Interviewer: Which surface of the target does the binder cover?

Designer: A largely hydrophobic face formed by two helices and the strand between them, with lysines along one edge. The target is a glycosyltransferase family 2 protein from Paenibacillus larvae. Every structure and binding effect here comes from computation, not experiment.

Interviewer: The target sequence is: MEHPLVSVVIPAYNRPHTLKIAIDSVLEQTYPNIEIIICDDSSNNEVQQMLEAAYLQSYPQIKYHKNEKNLFLENWHKCFGLASGEYINYLMDDDVFHKEKISKMLYFLTK

The starting binder, a 65-residue minibinder, is: MKFFMSEKIFEDLLAIVKDENADPFDRKTAAEILMVYLYQRSVENGDPESAKMYQELYKIWKEIQ

Predicted complex (target, then binder):
Amino acid sequence: MEHPLVSVVIPAYNRPHTLKIAIDSVLEQTYPNIEIIICDDSSNNEVQQMLEAAYLQSYPQIKYHKNEKNLFLENWHKCFGLASGEYINYLMDDDVFHKEKISKMLYFLTK
Amino acid sequence: MKFFMSEKIFEDLLAIVKDENADPFDRKTAAEILMVYLYQRSVENGDPESAKMYQELYKIWKEIQ
Repeated sequence: MEHPLVSVVIPAYNRPHTLKIAIDSVLEQTYPNIEIIICDDSSNNEVQQMLEAAYLQSYPQIKYHKNEKNLFLENWHKCFGLASGEYINYLMDDDVFHKEKISKMLYFLTK
Repeated sequence: MKFFMSEKIFEDLLAIVKDENADPFDRKTAAEILMVYLYQRSVENGDPESAKMYQELYKIWKEIQ
């Protein structure tokens, strides 16, 4: 398999603006076969509204799950459990990936 | 476990993390790969050694660039 699926899991909490930057950094990866899994533990709907407006209708590789109540640490477990990729990485909702991050990951894992 | 890693790849990644002269981008990427793998192993197996190794790698990861 030339480009196995990689899951990037992003647990999200009340930071819609930095989450947008984080998502965009994954969409800009040179590696082509990525799913993005966002598990939203937020206390309001601002993250959900941002994602519905800017991403979910246009990017089928982005999969969104809003928790009905705060799961705190269990949100991380849920996010990893939803990943279907052969490889998994995580990204904090206030961090960014260099555009070659996933390609470098695959270079290390398959060399 | 979803994320499989051969022992050879594991040791090669660990060597990169420990090489203070290696490119910080490479060191950080290698550490992150190992941390995801160890997290999964710790959770699935209840393995205290995997959790200990995760914490050691996290300390190194924080210090890189």

How would you tag the p.Lys2Asn/p.Phe3His/p.Leu13Ile variant: better, worse or tie?

Designer: Far worse, as predicted. In the starting binder, loop residue Lys2 hydrogen-bonds to the target's backbone, Phe3 rests on target Tyr87 and Leu109, and Leu13 in helix 1 meets target Phe108. The variant has no reliable placement, and the mutations' separate effects are unclear.

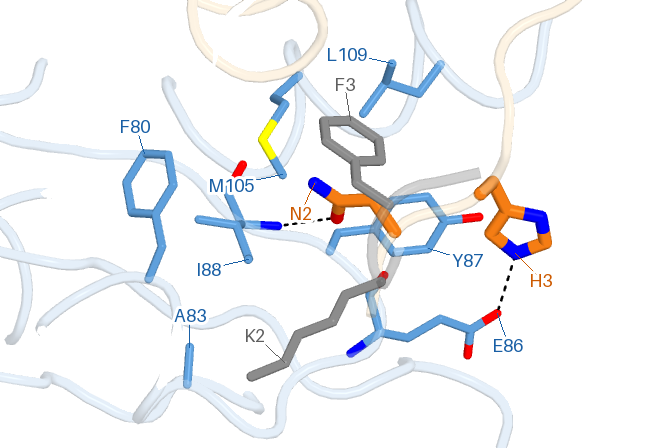
Binder mutations p.Lys2Asn/p.Phe3His near target Phe80, Tyr87 and Leu109, with old side chains gray, new ones orange and target residues blue. Here and below, any dashes link polar atoms that lie close in one sampled model; some don't hold up in repeat predictions, and the text doesn't count them.

Interviewer: Is the predicted effect of p.Thr29Val/p.Ile33Thr/p.Val43Ile on affinity positive, negative or null?

Designer: Positive, making this the best design so far. All sit in binder helix 2. Val29 gives up threonine's hydrogen bond to target Lys101 but stays against Met105 and Phe108, while Thr33 loses Phe108. The longer Ile43 reaches target Phe80, where valine only grazed His77. Added hydrophobic burial may outweigh the losses.

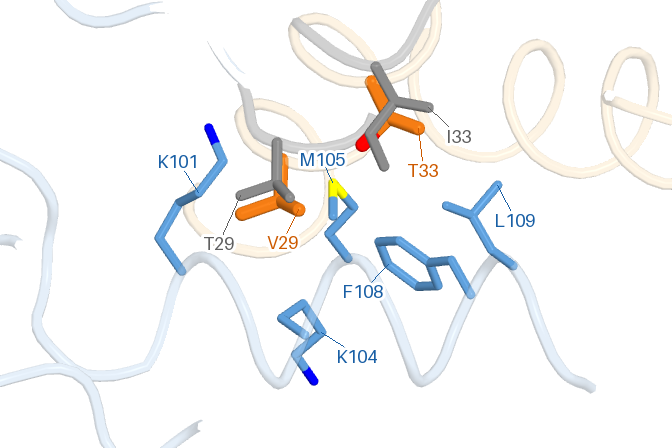
Binder mutations p.Thr29Val/p.Ile33Thr beside target Lys101, Met105 and Phe108.

Interviewer: I'm worried p.Phe3Pro/p.Phe25Trp/p.Glu32Lys might wreck binding. Should I be?

Designer: Yes, binding is predicted to worsen sharply, with no dependable docking. In helix 2, binder Phe25 lies against target His98, Glu100, Lys101 and Lys104, and Glu32 forms a salt bridge with Lys101. Reversing that charge could cause repulsion, though the bulkier tryptophan or rigid proline may contribute.

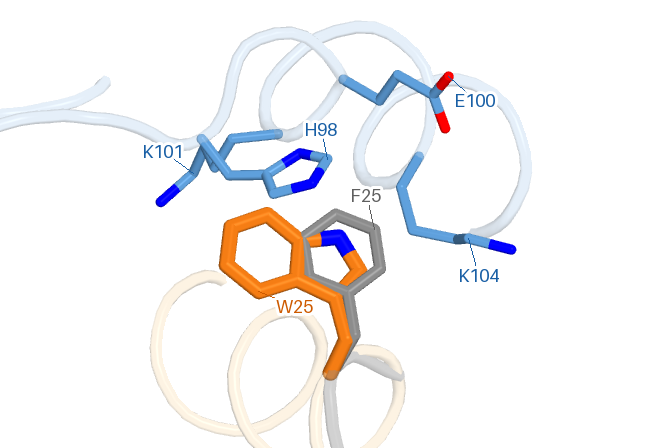
Binder mutation p.Phe25Trp, overlaid on the earlier pose, near target His98, Glu100 and Lys104.

Interviewer: Does p.Gln40Tyr/p.Glu44Met bind more tightly than the best design so far?

Designer: Yes, it is predicted to, and both mutations carry forward. In helix 2, Tyr40 keeps glutamine's contact with target Phe80 and adds Ile88. Met44 settles against target His77 and Phe80, where glutamate had no lasting partner. Together they plausibly cover this aromatic patch better than polar side chains do.

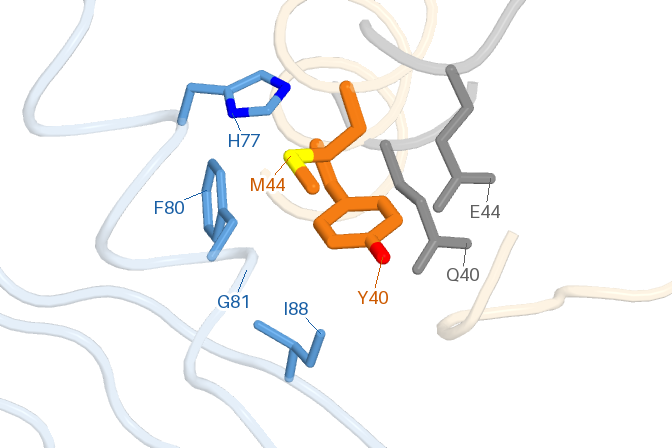
Binder mutations p.Gln40Tyr/p.Glu44Met beside target His77, Phe80 and Ile88.

Interviewer: Better, worse or tie for p.Tyr39Asn/p.Tyr40Lys/p.Met44Thr?

Designer: Far worse in the prediction, which cannot settle on a binding position. All three original side chains touch target Phe80, and binder Tyr39 also meets Trp76 and Tyr90. Smaller or charged replacements probably strip away that hydrophobic cover.

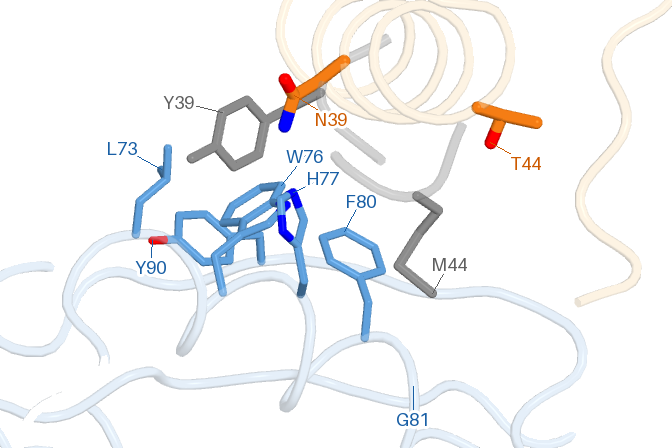
Binder mutations p.Tyr39Asn/p.Met44Thr near target Trp76, His77, Phe80 and Tyr90.

Interviewer: Which way does p.Phe3Val/p.Phe25Tyr/p.Asp26Tyr move predicted affinity, if at all?

Designer: Steeply down, and no trustworthy complex emerges. Binder Asp26, in helix 2, pairs with target Lys104, a salt bridge tyrosine cannot make. Position 3 also loses its ring and position 25 gains a hydroxyl, so the cause may be shared.

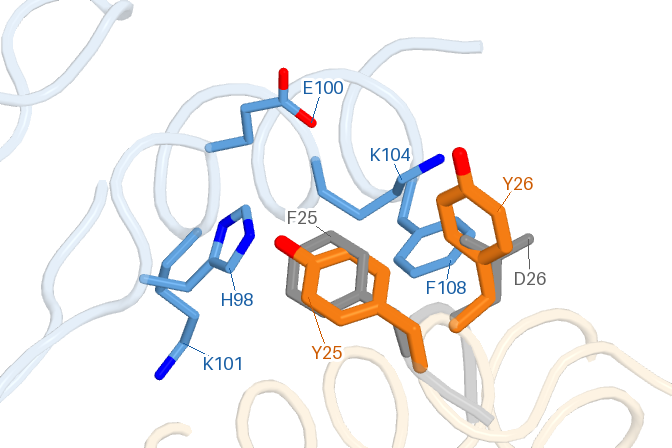
Binder mutations p.Phe25Tyr/p.Asp26Tyr, overlaid on the earlier pose, near target His98, Lys104 and Phe108.

Interviewer: Should I fear for binding with p.Ile9Lys/p.Lys62Gln?

Designer: No, it is expected to improve, and this becomes the best design so far. Lys9 in helix 1 keeps isoleucine's contact with target Leu109 and adds hydrogen bonds to the backbone of Phe108 and Lys111. Lysine's greasy stem and charged tip seem to suit that helix end. Position 62, in helix 3, stays off the interface, though an indirect effect is possible. Binder Phe3 also gains target Ala83, Gly85 and Glu86.

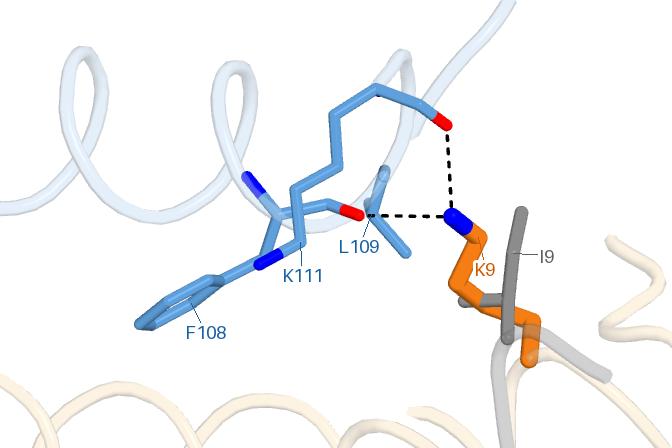
Binder mutation p.Ile9Lys beside target Phe108, Leu109 and Lys111.

Interviewer: Is p.Tyr37Phe/p.Ile43Phe/p.Tyr54Ile a tighter binder than that?

Designer: No, predicted binding is much weaker. Binder Ile43 nestles among target Leu73, Trp76, His77 and Phe80, while phenylalanine keeps only Trp76 and Phe80, perhaps fitting poorly. Position 37 in helix 2 loses target Ile88 and Leu109, and position 54 in helix 3 loses its hydrogen bond to target Tyr90.

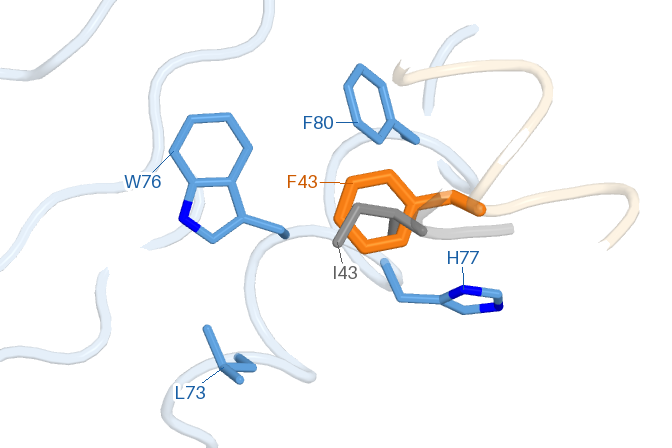
Binder mutation p.Ile43Phe among target Leu73, Trp76, His77 and Phe80.

Interviewer: What tag goes on p.Phe25Ser/p.Met44Leu/p.Tyr54Phe?

Designer: Far worse, by prediction, with the binder's position uncertain. Serine is probably too small to replace Phe25 against target His98, Glu100 and Lys104. Leucine reshapes the side chain facing target Phe80, and Phe54 lacks the hydroxyl that bonds to target Tyr90.

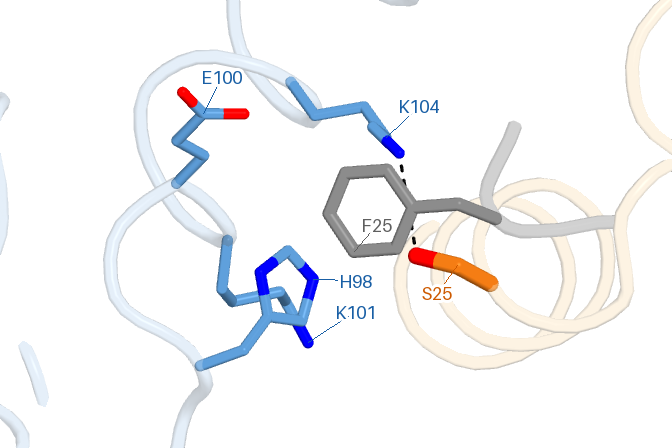
Binder mutation p.Phe25Ser near target His98, Glu100 and Lys104.

Interviewer: Positive, negative or null for p.Glu32Ile/p.Tyr40Thr?

Designer: Strongly negative for computed affinity, and no convincing arrangement appears. Isoleucine cannot pair with target Lys101 as binder Glu32 does, and threonine offers target Phe80 less surface than Tyr40. Either could matter.

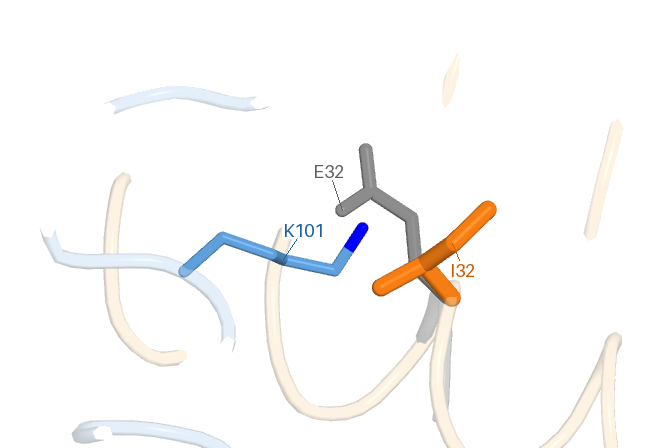
Binder mutation p.Glu32Ile, overlaid on the earlier pose, beside target Lys101.

Interviewer: Could p.Phe3Asn/p.Leu13Trp spoil binding?

Designer: Yes, a large drop is predicted, despite new hydrogen bonds from binder Asn3 and Trp13 to the backbone of target Ile88 and Phe108, respectively. Position 3 leaves target Ala83, Gly85 and Glu86, and binder Lys9 loses Leu109 and its bond to Phe108. The large tryptophan may be displacing Lys9.

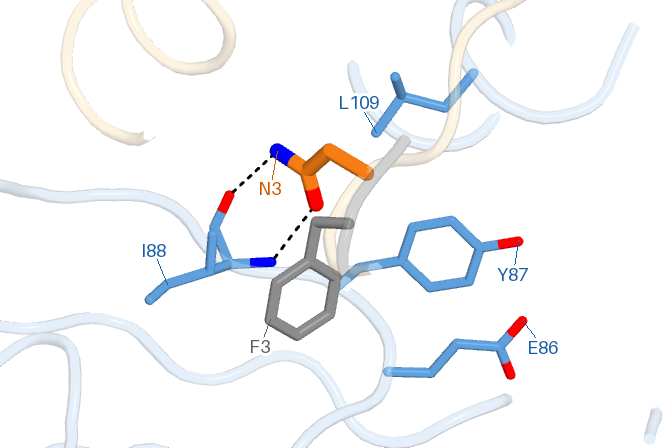
Binder mutation p.Phe3Asn, with the old binder overlaid on the new pose, near target Tyr87, Ile88 and Leu109.

Interviewer: Does p.Val36Ala/p.Tyr37Arg/p.Tyr39Asn hold the target more tightly?

Designer: No, modelled binding is far weaker. Binder Val36 in helix 2 lies across target Ile88, Asn89 and Tyr90, but alanine keeps only Tyr90. Arg37 finds no stable partner, and Asn39 loses target Trp76. Thinner hydrophobic packing is a likely cause.

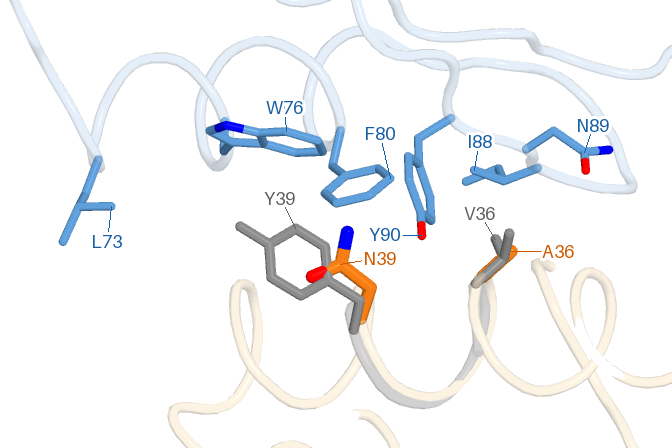
Binder mutations p.Tyr39Asn/p.Val36Ala near target Trp76, Phe80, Ile88 and Tyr90.

Interviewer: And your tag for p.Tyr40Glu/p.Ile43Lys?

Designer: Far worse, as computed. Binder Glu40 still touches target Phe80, but Lys43 retains only His77, abandoning Leu73, Trp76 and Phe80. This nonpolar patch probably accommodates charges poorly.

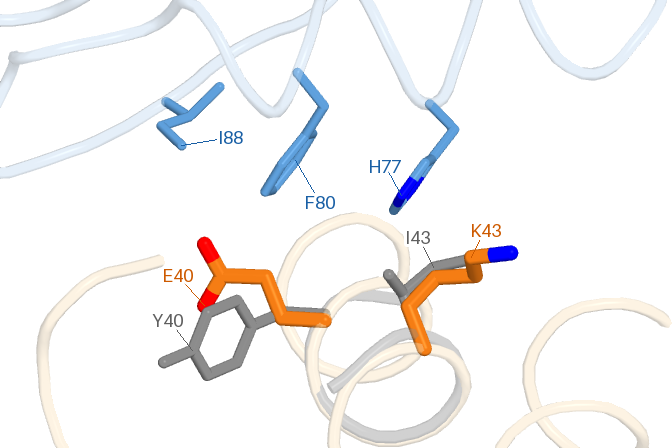
Binder mutations p.Ile43Lys/p.Tyr40Glu, with the old binder overlaid on the new pose, near target His77 and Phe80.

Interviewer: What is the effect of p.Val36Ala/p.Tyr37Trp on affinity?

Designer: About null in the prediction, so the best design so far stays. Binder Ala36 loses target Ile88, and Trp37 loses both Ile88 and Leu109. Those contacts seem dispensable, suggesting that Arg37 or Asn39 mattered more when Ala36 appeared earlier.

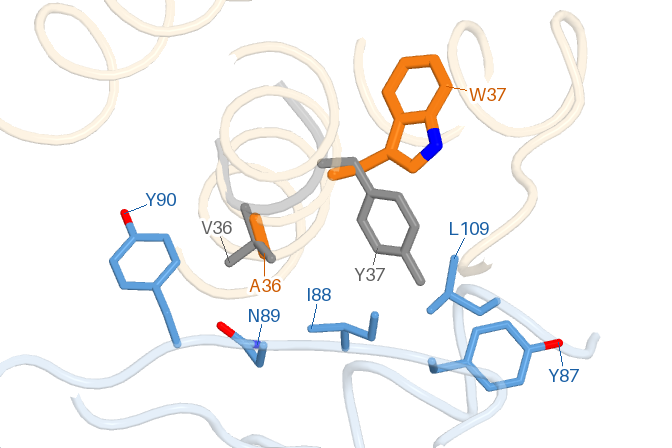
Binder mutations p.Val36Ala/p.Tyr37Trp near target Ile88, Tyr90 and Leu109.

Interviewer: Is there reason to worry about p.Leu13Phe/p.Glu32Arg?

Designer: Yes, predicted binding falls heavily, and the binder finds no credible position. Arginine replaces the acidic partner of target Lys101 with a like charge, while phenylalanine may crowd target Phe108 where binder Leu13 fits.

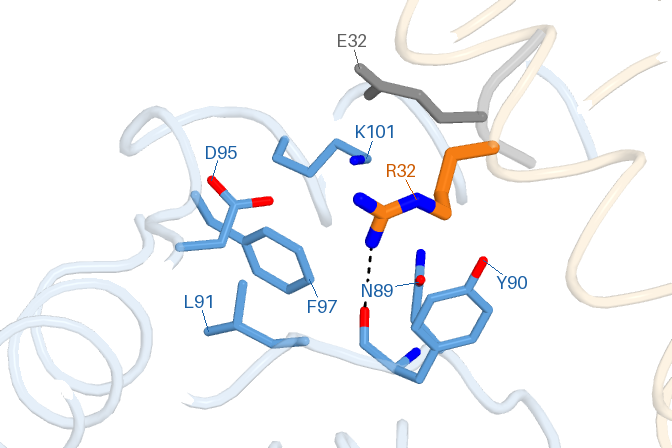
Binder mutation p.Glu32Arg near target Tyr90, Asp95 and Lys101.

Interviewer: Does p.Asp12Glu/p.Val36Ala/p.Lys52Arg bind more tightly?

Designer: No, predicted binding is essentially unchanged, and the variant is not kept. Binder positions 12 and 52, in helices 1 and 3, keep their charges and stay clear of the target. Ala36 again loses target Ile88 while holding Asn89 and Tyr90, so a smaller side chain appears acceptable there.

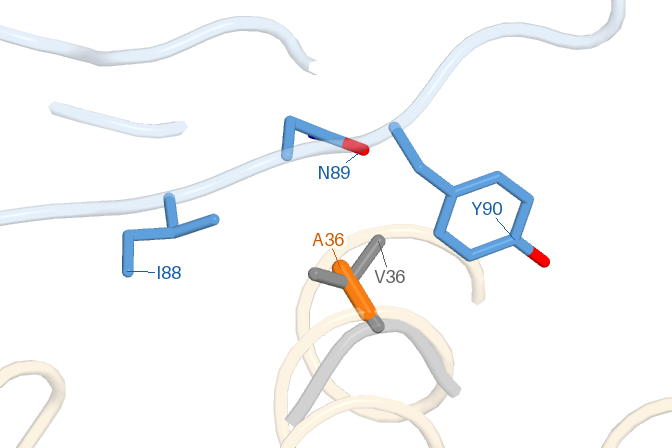
Binder mutation p.Val36Ala beside target Ile88, Asn89 and Tyr90.

Interviewer: Better, worse or tie for p.Phe3Tyr/p.Asp26Glu?

Designer: Worse, the prediction says. Binder Glu26 preserves the salt bridge with target Lys104 but loses Phe108, so length may matter as well as charge. Tyr3 loses target Ala83, Gly85 and Glu86, but so does Phe3 in the tied variants, making that a weak explanation.

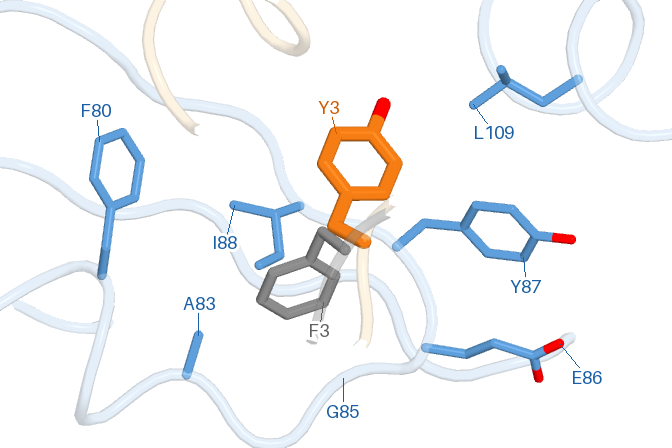
Binder mutation p.Phe3Tyr near target Ala83, Glu86, Tyr87 and Ile88.

Interviewer: Is p.Thr33Val/p.Tyr39Asp/p.Tyr40Lys positive, negative or null for affinity?

Designer: Strongly negative, as modelled. Binder Val33 keeps target Met105 and Leu109, and Lys40 still meets Phe80. Asp39, however, loses Phe80 and merely brushes Trp76 and Tyr90. Trading aromatic rings for charges here is the likeliest cost.

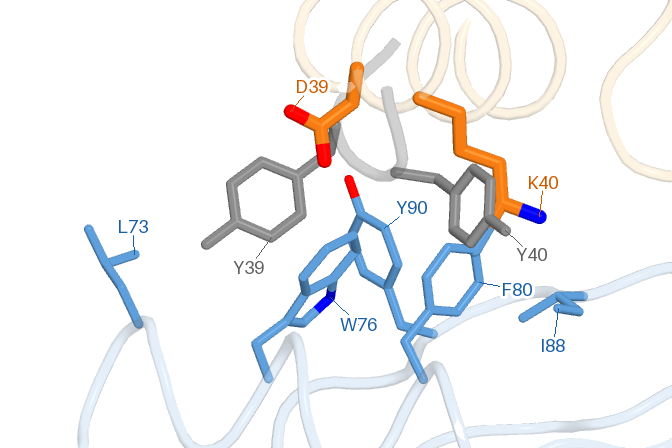
Binder mutations p.Tyr39Asp/p.Tyr40Lys near target Trp76, Phe80 and Tyr90.

Interviewer: Which design comes out best overall?

Designer: The one carrying p.Ile9Lys/p.Thr29Val/p.Ile33Thr/p.Gln40Tyr/p.Val43Ile/p.Glu44Met/p.Lys62Gln. It is predicted to bind far better than the start, with a confidently modelled interface. Its sequence is: MKFFMSEKKFEDLLAIVKDENADPFDRKVAAETLMVYLYYRSIMNGDPESAKMYQELYKIWQEIQ

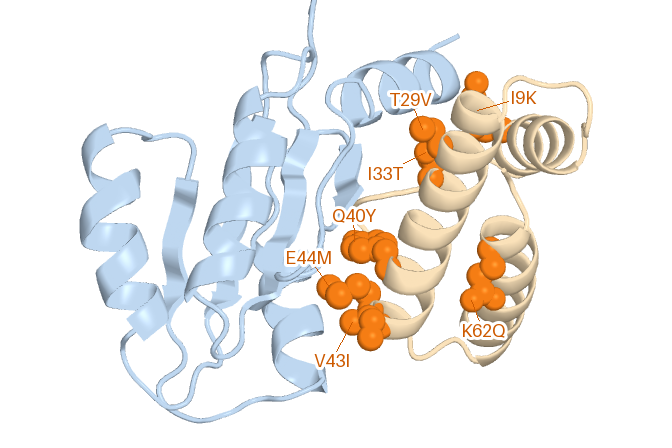
The final complex, with the target pale blue, the binder pale orange and side chains that differ from the start as orange spheres.

Interviewer: So what does this target want from a binder?

Designer: The predictions favor hydrophobic cover around target Trp76 and Phe80, supplied by the binder's aromatic Tyr39 and Tyr40, branched Ile43 and flexible Met44. They favor binder Leu13 and Val29 against target Phe108, and acidic Asp26 and Glu32 opposite target Lys104 and Lys101. At the edges, the preferred binder has rings at Phe3 and Phe25, with Lys9 and Tyr54 donating or sharing hydrogen bonds with the target's helix end and Tyr90, respectively.

Binder position 36 tolerates alanine, and 37 tryptophan alongside it. The predictions argue against charges at 39, 40 and 43, losing the acid at 32, and bulky rings at 13 or 43. Since the mutations come in groups, each single-position preference remains an inference.